The target was a GIY-YIG domain-containing protein from unclassified Candidatus Omnitrophota, possibly a single domain of it.

Target sequence: MAISYLLEIENEREKYIKIGGLGRLKFKKGTYIYVGSAKRNLIHRIKRHLRKEKKYFWHIDYFLKEKQVKIKRVWKTSEEECQVAAFLSGYAETVERFGSSDCKCRGHLFYVNSQNLSSLLKRIKADEIQI

Starting antibody Fv, numbered sequentially along each chain: VH: QVQLVESGGGVVQPGRSLRLSCAASGFTLSYYDTHWVRQAPGKGLEWVAVMWLFERVLDYVDSVKGRFTISRDNSKNTLYLQMNRLRAEDTAVYYCARIRWGIKFNADSDDSYGKDVWGQGTTVTVSS VL: DIQMTQSPSSLSASVGDRVTITCRASQGVNSLFGWYQQKPGKAPKRLIYAADNLESGVPSRFSGSGSGTEFTLTISSVQPEDFVTYYCLQNLGSPATFGGGTKVEIK

Predicted starting complex, target first:
């Protein structure tokens, strides 16, 4: 079965960023969480996200390519990707239609209050992946 | 229209059991954290239990642990509270609630995802 | 558990007065904090969510402020329908906890 992962992302300065077909969006400085899943080879998927040199395929690729945007930590959970996204949408700001073409969720990228993050991660039993 | 409706309250003797139901309409329970909150006569609000959308993470107020069980039937879109070994101090109006804090990114503060939803409550009276 | 200390437990006011209610948390709860109004015999109704965001349909005389451990609900000009009970709620911790309530009474 697929393993859900969360990318804890820091955006170091406010910037307008073009996100594929979503157009140009304003990204505030701060902490973001991206929710994805991988059926096989989770580590390979995470290493791809860490690379700056790659083809644009997902919305997240456009965001992560930015020099001021860095993955800080990576987490995994056994909960399903869409359910994790639905949960986070109740506690954070949802970037509409970001990475959600494959499910009925409103989006899979969230702007979060960093002080709330540890409590939210505990609720979904997320474990940090050492990269 | 988004709605929660509680039922199953009544008058019972100490030591007996009741099962409360909370039927949801207009939204799917399994996508939300849902809560039981109670209010004793003349008293404040007390959180009782939560079923997080991930069923494996349940929590209860200490005074009901081991006696109360929260559960959900997704096919009926209904939340339950099984109350065993009832005591006089369990006498209260019991509410179920869906509570949300999230909004759209870069939205003004009035653009929340779904509303805070409460039922009208069901009364449980435990007395000899 | 995160304790919520709400004050005052009651207050008296006249129509048109400015009313201020405070909740203090035993540890930081940040934006997972809200204010509720409860009329007798009715379910609680949320007024403010995420500390300072006004719920849809709530009159603009209500406002919330604060962060971390200290939060305030303000009613800028109390109306006859506002003489009811108010509760704060935090949901950062488990369990979620309410303040003890504040009954606003007509003078």
């Amino acid at each position: 079965m697929a393993i859900s992962y969360l990318l804890e992302i820091e955006n170091e300065r406010e910037k307008y960023i073009k996100i594929g077909g979503l157009g140009r969006l304003k990204f505030k400085k701060g902490t973001y969480i991206y929710v994805g899943s991988a059926k096989r080879n989770l580590i390979h998927r995470i290493k791809r996200h860490l690379r700056k040199e790659k083809k644009y395929f997902w919305h997240i690729d456009y965001f992560l390519k930015e020099k001021q945007v860095k993955i800080k930590r990576v987490w995994k959970t056994s909960e399903e990707e869409c359910q994790v996204a639905a949960f986070l949408s109740g506690y954070a700001e949802t970037v509409e239609r970001f990475g959600s073409s494959d499910c009925k969720c409103r989006g899979h990228l969230f702007y979060v209050n960093s002080q709330n993050l540890s409590s939210l991660l505990k609720r979904i039993k997320a474990d940090e992946i050492q990269i | 229209q988004v709605q929660l409706v509680e039922s199953g309250g009544g008058v019972v003797q100490p030591g007996r059991s009741l099962r409360l139901s909370c039927a949801a309409s207009g939204f799917t329970l399994s996508y939300y954290d849902t809560h039981w909150v109670r209010q004793a006569p003349g008293k404040g609000l007390e959180w009782v239990a939560v079923m997080w959308l991930f069923e494996r993470v349940l929590d209860y107020v200490d005074s009901v642990k081991g006696r109360f069980t929260i559960s959900r039937d997704n096919s009926k879109n209904t939340l339950y509270l099984q109350m065993n070994r009832l005591r006089a101090e369990d006498t209260a109006v019991y509410y179920c609630a869906r509570i949300r804090w999230g909004i759209k990114f870069n939205a003004d503060s009035d653009d929340s995802y779904g509303k805070d939803v409460w039922g009208q409550g069901t009364t449980v009276t435990v007395s000899s | 558990d995160i304790q919520m200390t709400q004050s005052p437990s009651s207050l008296s006011a006249s129509v048109g007065d400015r009313v201020t209610i405070t909740c203090r948390a035993s540890q930081g709860v940040n934006s997972l904090f809200g204010w509720y109004q409860q009329k007798p015999g009715k379910a609680p109704k949320r007024l403010i969510y995420a500390a300072d965001n006004l719920e849809s349909g709530v009159p603009s005389r209500f406002s919330g402020s604060g962060s971390g451990t200290e939060f305030t609900l303000t009613i800028s000009s109390v109306q006859p329908e506002d003489f009811v009970t108010y509760y704060c709620l935090q949901n950062l911790g488990s369990p979620a906890t309410f303040g003890g309530g504040t009954k606003v009474e007509i003078k």

All structures were computer models, and all binding effects were predicted from them rather than measured.

The first round applied heavy-chain Ile103Asn/Phe105Met to the starting design, which served as the reference, and predicted binding was essentially unchanged. In CDR-H3, Asn103 kept the backbone hydrogen bond to target Thr94 but lost contact with Ala92 and Glu93. Met105 still packed against target Phe27, Tyr32, Val95 and Tyr111, though no longer against Lys28 or Glu93. New contacts, including a salt bridge from heavy-chain Lys104 to target Glu96, may have offset the losses. Neither substitution was kept.

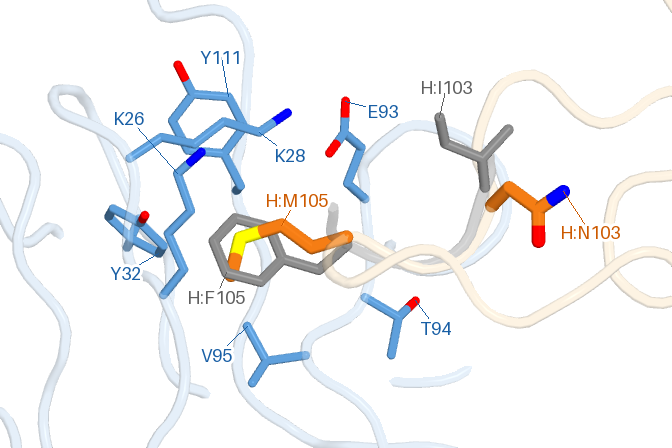
Heavy-chain Ile103Asn/Phe105Met near target Tyr32, Glu93, Thr94 and Tyr111, with old side chains in gray, new ones in orange and target residues in blue. In every panel, a dashed line is a polar contact in that particular model; the discussion ignores those that don't recur across predictions.

Round 2 combined heavy-chain Gly102Asp with light-chain Leu32Lys/Leu92Phe and was predicted to bind far worse. In the reference, Gly102 paired backbone to backbone with target Gly90, Leu32 lay against target Tyr91 and Asn116, and the Leu92 backbone bonded to target Ser119 and Arg123. The variant could not be placed reliably on the target, so no single substitution could be blamed.

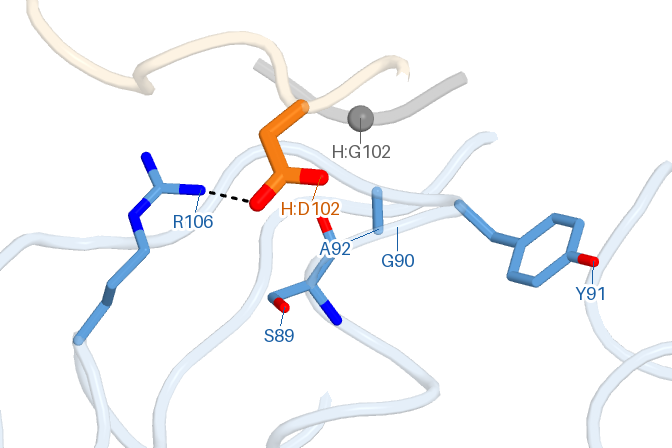
Heavy-chain Gly102Asp beside target Ser89, Gly90 and Tyr91.

Heavy-chain Tyr113Arg, in round 3, was predicted to bind worse. The CDR-H3 tyrosine had rested on target Ser89 and Arg106. Arginine lost Ser89 and brought its positive charge close to that of Arg106, probably a poorer partner for it than a neutral aromatic ring.

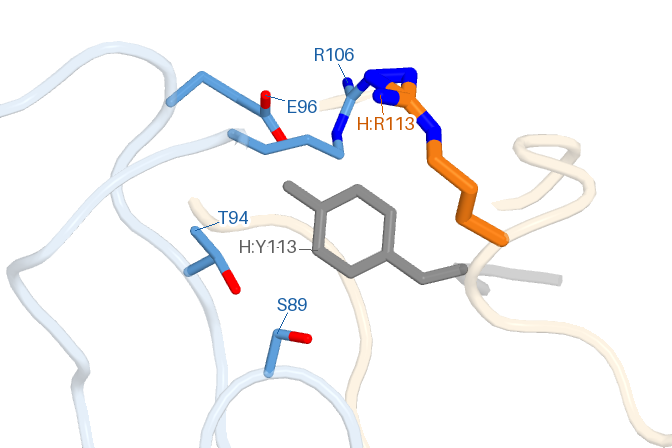
Heavy-chain Tyr113Arg with target Ser89 and Arg106.

Round 4 tested light-chain Leu32Phe, and predicted binding worsened. This CDR-L1 position still packed against target Tyr91 and Asn116, but the backbone hydrogen bond from light-chain Leu92 to target Ser119 disappeared. The larger ring may have shifted the neighboring loop without finding any new partner.

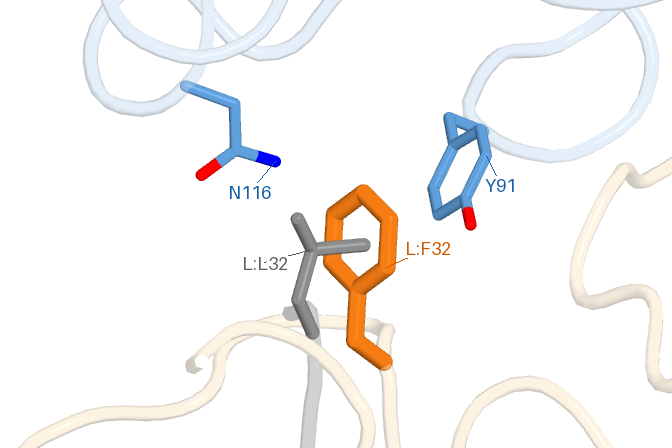
Light-chain Leu32Phe with target Tyr91 and Asn116.

In round 5, heavy-chain Tyr113Asp with light-chain Asn91Asp was predicted to bind much worse. The reference had used Tyr113 to cover target Ser89 and Arg106, and the backbone of Asn91, in CDR-L3, to bond to target Arg123. No dependable complex emerged for the variant. Removing the ring may have hurt, as in round 3, but the substitutions could not be separated.

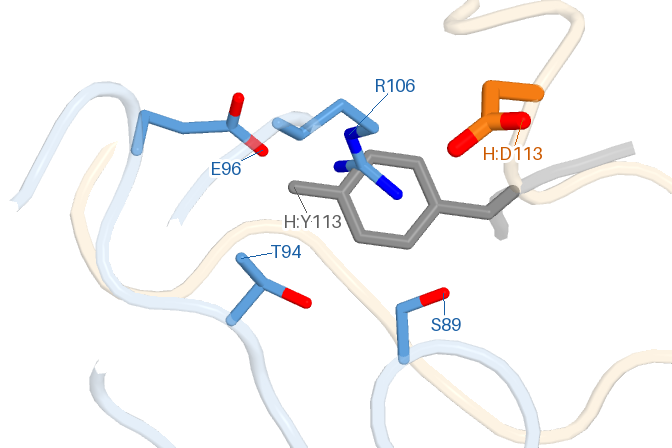
Heavy-chain Tyr113Asp near target Ser89, Glu96 and Arg106.

Round 6 introduced light-chain Leu32Glu, which was also predicted to bind far worse. Its binding arrangement was too uncertain to interpret, but this time one substitution was responsible. A carboxylate is costly to shield from water, and it probably suited the surface of target Tyr91 and Asn116 poorly. Together with the phenylalanine and lysine variants, this suggested a site for a medium-sized nonpolar residue.

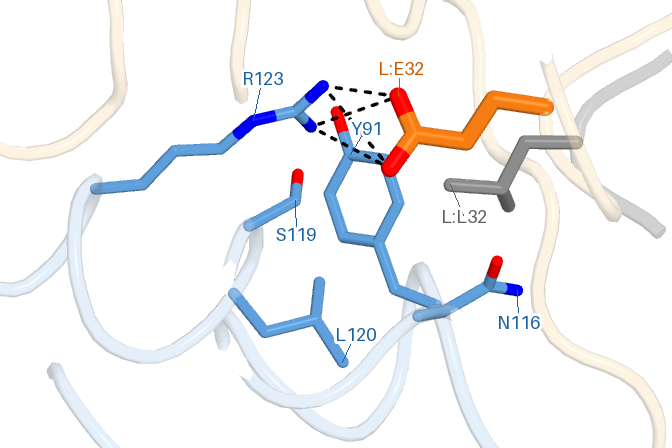
Light-chain Leu32Glu near target Tyr91, Asn116 and Leu120.

With heavy-chain Trp101Val, round 7 gave worse predicted binding. Tryptophan had packed on target Tyr91 and formed a backbone hydrogen bond with Gly90, whereas valine made no lasting contact. Heavy-chain Arg100, Gly102 and Ile103 also lost bonds to the target backbone at Ser89, Gly90 and Thr94, respectively. The large indole thus appeared to help hold this stretch of CDR-H3 in place.

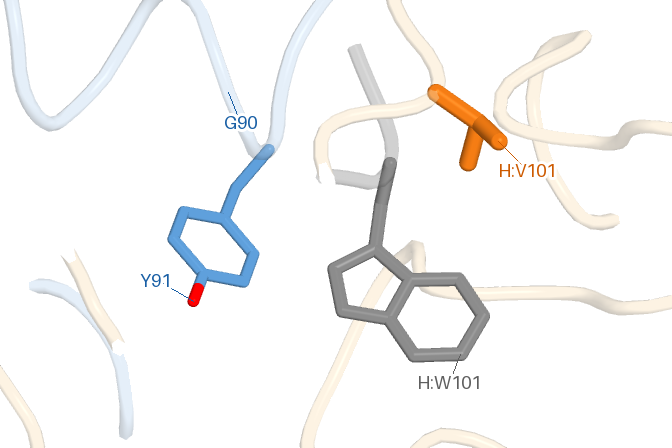
Heavy-chain Trp101Val with target Gly90 and Tyr91.

Round 8 joined heavy-chain Arg56Asn/Gly102Ser to light-chain Leu92Ser and was predicted to bind about as well as the reference. Position 56, in CDR-H2, gave up its salt bridge to target Glu79, and Ser92 only grazed target Ser119. Ser102 preserved the bond to target Gly90, although heavy-chain residues 103 and 105 lost their backbone pairing with target Thr94. The contacts did not explain why these losses cost so little. The starting design remained the reference.

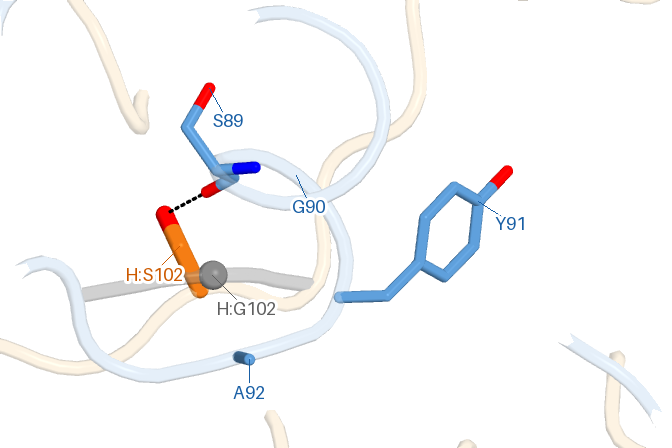
Heavy-chain Gly102Ser beside target Gly90, Tyr91 and Ala92.

Round 9 made the substitution heavy-chain Leu53Pro, and the variant was predicted to bind far better. Leucine, in CDR-H2, had packed against Gln83 and Phe87 on a target helix; proline sat against Ala86 and Phe87. Heavy-chain Trp52 now reached target Phe87 too, and heavy-chain Asp33 added packing on target Tyr91. Proline is compact and restricts the backbone, so it may have steadied the loop and let its neighbors settle against the helix. This variant became the reference.

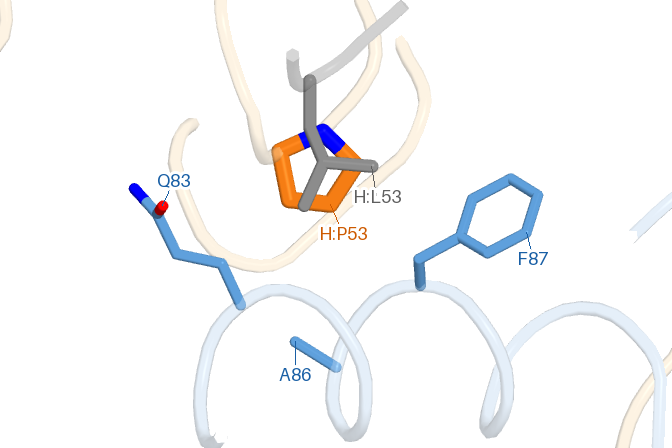
Heavy-chain Leu53Pro with target Gln83, Ala86 and Phe87.

Light-chain Leu92Tyr, tried in round 10, was predicted to bind worse. Like leucine, tyrosine packed on target Asn116 and Ser119 and bonded through its backbone to Ser119 and Arg123. The extra bulk added no partner, and heavy-chain Pro53 lost contact with target Ala86, but these small differences did not clearly account for the result.

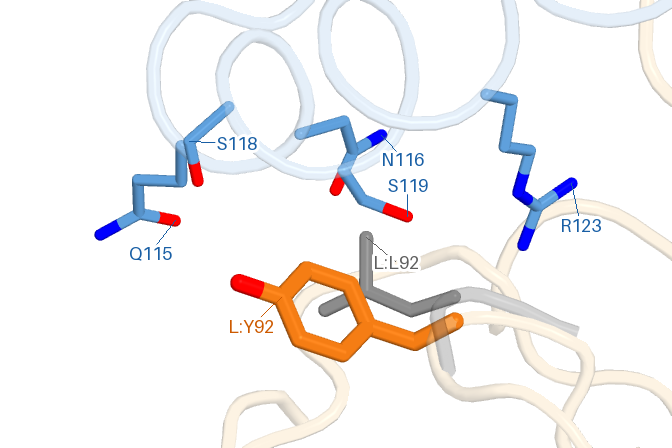
Light-chain Leu92Tyr with target Asn116, Ser119 and Arg123.

For round 11, heavy-chain Val57Ala/Arg100Phe, predicted binding was again worse. Alanine no longer reached target Lys125, which valine had touched. Phe100 lay against target Ser89 and Gly90 but could not reproduce arginine's hydrogen bonds to Ser89, and the salt bridge from heavy-chain Arg56 to target Glu79 also vanished. Trading polar bonds for simple packing may have been unfavorable, though either substitution could have contributed.

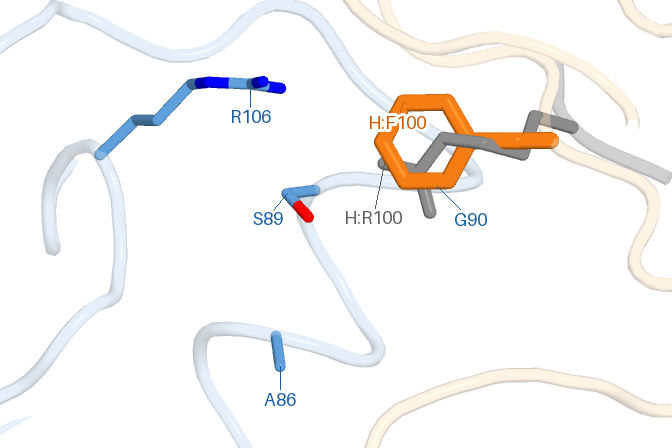
Heavy-chain Arg100Phe near target Ser89 and Gly90.

Round 12 paired heavy-chain Trp52Tyr with light-chain Asn30Gly and was predicted to bind better. The smaller aromatic in CDR-H2 retained the packing on target Phe87 and Arg123. In CDR-L1, glycine gave up a hydrogen bond to target Gln115, while neighboring light-chain Ser31 gained a backbone bond to target Asn116. Glycine's flexibility might have allowed that adjustment, but neither substitution was tested alone. Both were carried into the new reference.

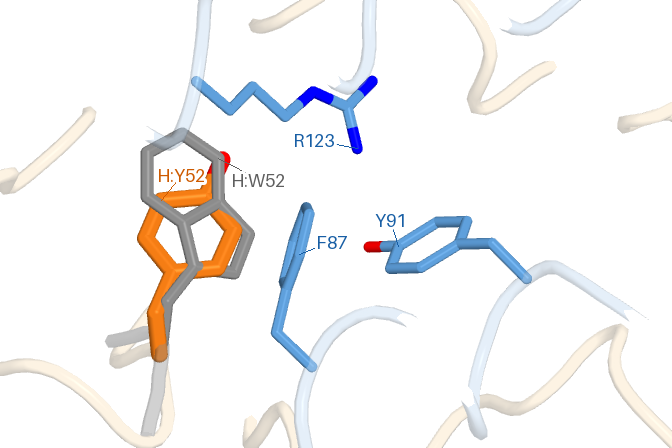
Heavy-chain Trp52Tyr with target Phe87, Tyr91 and Arg123.

Heavy-chain Tyr31Arg/Phe54Leu/Gly102Arg followed in round 13 and was predicted to bind far worse. In CDR-H1, Arg31 merely brushed target Ala86, on which tyrosine had packed. Leu54 kept phenylalanine's partners, including target Phe87 and Ile124. Arg102 still bonded to target Gly90 and now touched Ala92, but the loop lost its backbone pairing with target Thr94. Since that pairing had also been lost in round 8 at little cost, it was unlikely to be the whole explanation.

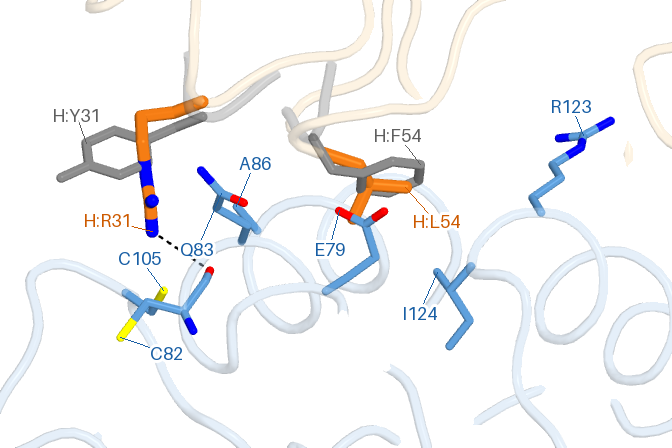
Heavy-chain Tyr31Arg/Phe54Leu near target Gln83, Ala86 and Ile124.

Round 14 combined heavy-chain Pro53Ala/Gly102Arg with light-chain Leu92Phe, and predicted binding declined. Alanine lost proline's contacts with target Ala86 and Phe87, while Phe92 kept its backbone bonds but no longer packed on target Asn116. Arg102 approached the like-charged target Arg106, and the pairing with target Thr94 broke again. That break had accompanied both serine and arginine at 102, suggesting that glycine best preserved the loop's path, although the effect on predicted binding was never isolated.

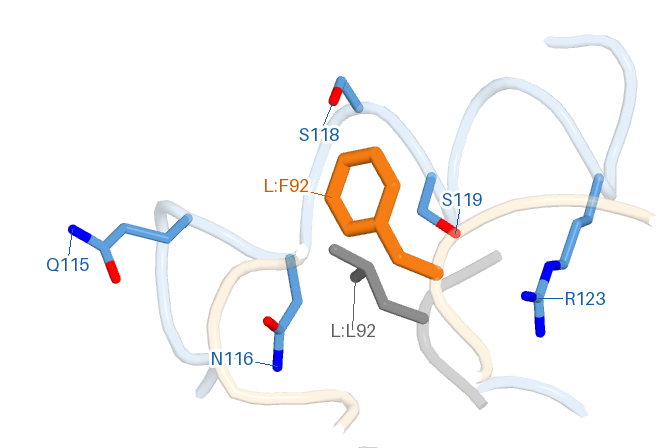
Light-chain Leu92Phe with target Asn116, Ser119 and Arg123.

In round 15, heavy-chain Tyr52Gly was predicted to bind worse. Removing the side chain abolished the packing on target Phe87 and Arg123, with no other contact changing. Tryptophan and tyrosine had both served here, probably because a flat ring can lie against a phenyl group or an arginine.

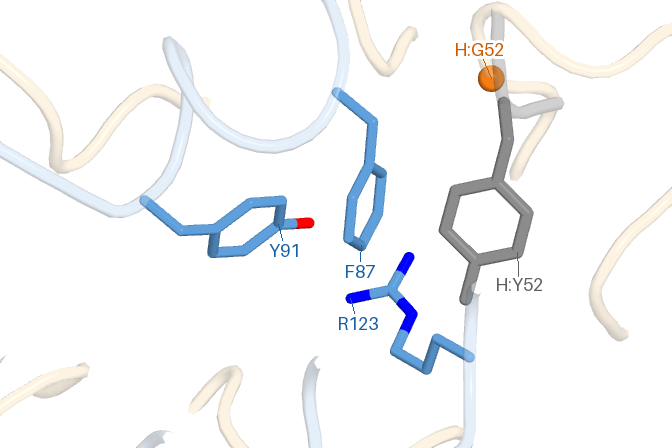
Heavy-chain Tyr52Gly with target Phe87 and Arg123.

Round 16 brought together heavy-chain Ile103Lys/Gly114Tyr and light-chain Asn91Asp, and the result was predicted to bind better. Lys103 kept the backbone bonds to target Ala92 and Thr94 and the packing on Glu93. Where glycine had made no stable contact, Tyr114 packed on target Thr94 and hydrogen-bonded to Glu96. Asp91 retained asparagine's bonds to target Tyr91 and Arg123 and added a salt bridge to Arg123. These gains plausibly outweighed small losses elsewhere, such as the contact of heavy-chain Pro53 with target Ala86, though the credit could not be divided. Asp91's presence here also pointed to heavy-chain Tyr113Asp as the likelier problem in round 5. All three substitutions entered the reference.

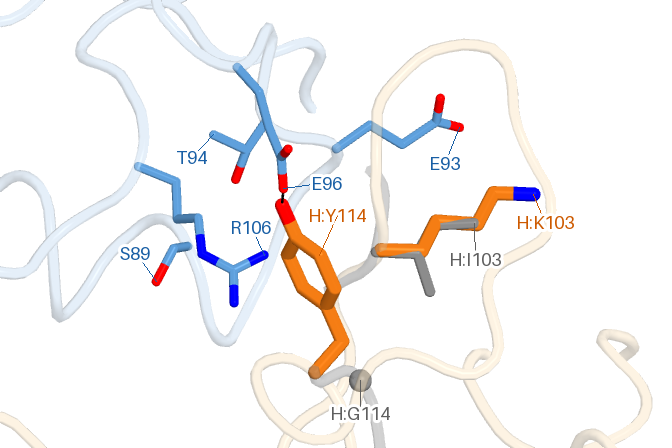
Heavy-chain Ile103Lys/Gly114Tyr with target Glu93, Thr94 and Glu96.

Round 17 tested heavy-chain Trp101Lys/Lys104Tyr/Tyr113Phe, which was predicted to bind much worse. Lys101 still contacted target Gly90 and Tyr91, and Tyr104 still lay against target Glu96. Phe113 kept its packing but lacked the hydroxyl that had bonded to target Ser89, and heavy-chain Asn106 lost a bond to target Glu93. Such modest changes did not fully explain so large a drop. Losing the indole at 101, and a positive charge beside target Glu96, may have contributed.

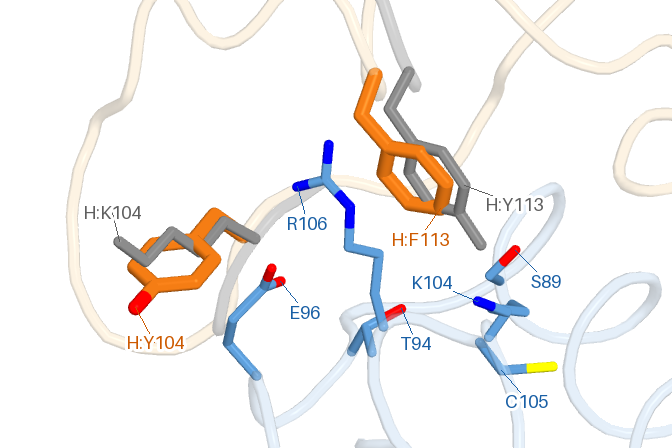
Heavy-chain Lys104Tyr/Tyr113Phe near target Ser89, Glu96 and Arg106.

The best design was therefore that of round 16, carrying heavy-chain Trp52Tyr/Leu53Pro/Ile103Lys/Gly114Tyr and light-chain Asn30Gly/Asn91Asp. Its interface was modeled with confidence, and it was predicted to bind far better than the starting antibody.

Final sequence: VH: QVQLVESGGGVVQPGRSLRLSCAASGFTLSYYDTHWVRQAPGKGLEWVAVMYPFERVLDYVDSVKGRFTISRDNSKNTLYLQMNRLRAEDTAVYYCARIRWGKKFNADSDDSYYKDVWGQGTTVTVSS VL: DIQMTQSPSSLSASVGDRVTITCRASQGVGSLFGWYQQKPGKAPKRLIYAADNLESGVPSRFSGSGSGTEFTLTISSVQPEDFVTYYCLQDLGSPATFGGGTKVEIK

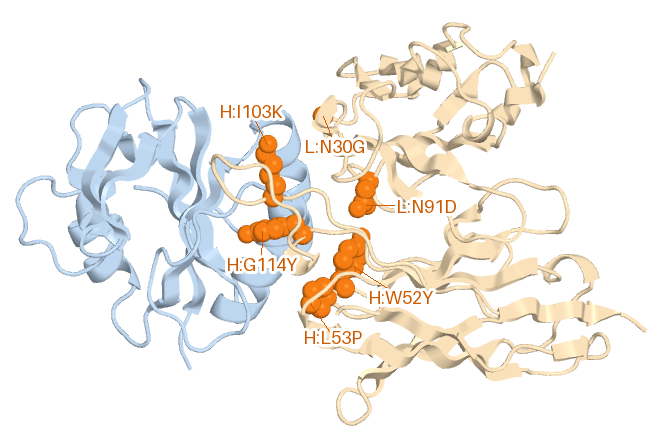
The final complex, with the target in pale blue, the antibody in pale orange and side chains that differ from the start as orange spheres.

Overall, the predictions favored a CDR-H3 whose backbone ran along target Gly90 to Thr94. Heavy-chain Trp101 covered target Tyr91, position 102 stayed small, and Phe105 filled the largely hydrophobic patch around target Phe27, Tyr32, Val95 and Tyr111, where methionine also seemed tolerated. Heavy-chain Arg100 and Tyr113 supplied hydrogen bonds to target Ser89, and Tyr114 supplied one to target Glu96.

Against the target helix bearing Phe87, the predictions favored proline at heavy-chain 53, the clearest single gain, flanked by an aromatic at 52 and the retained Phe54. On the light chain they favored leucine at 32 and 92, and the best design placed an acidic residue at 91 beside target Arg123. They argued against charged or aromatic residues at light-chain 32, aromatics at light-chain 92, charged residues at heavy-chain 102 or 113, and stripping the rings from heavy-chain 52 or 101.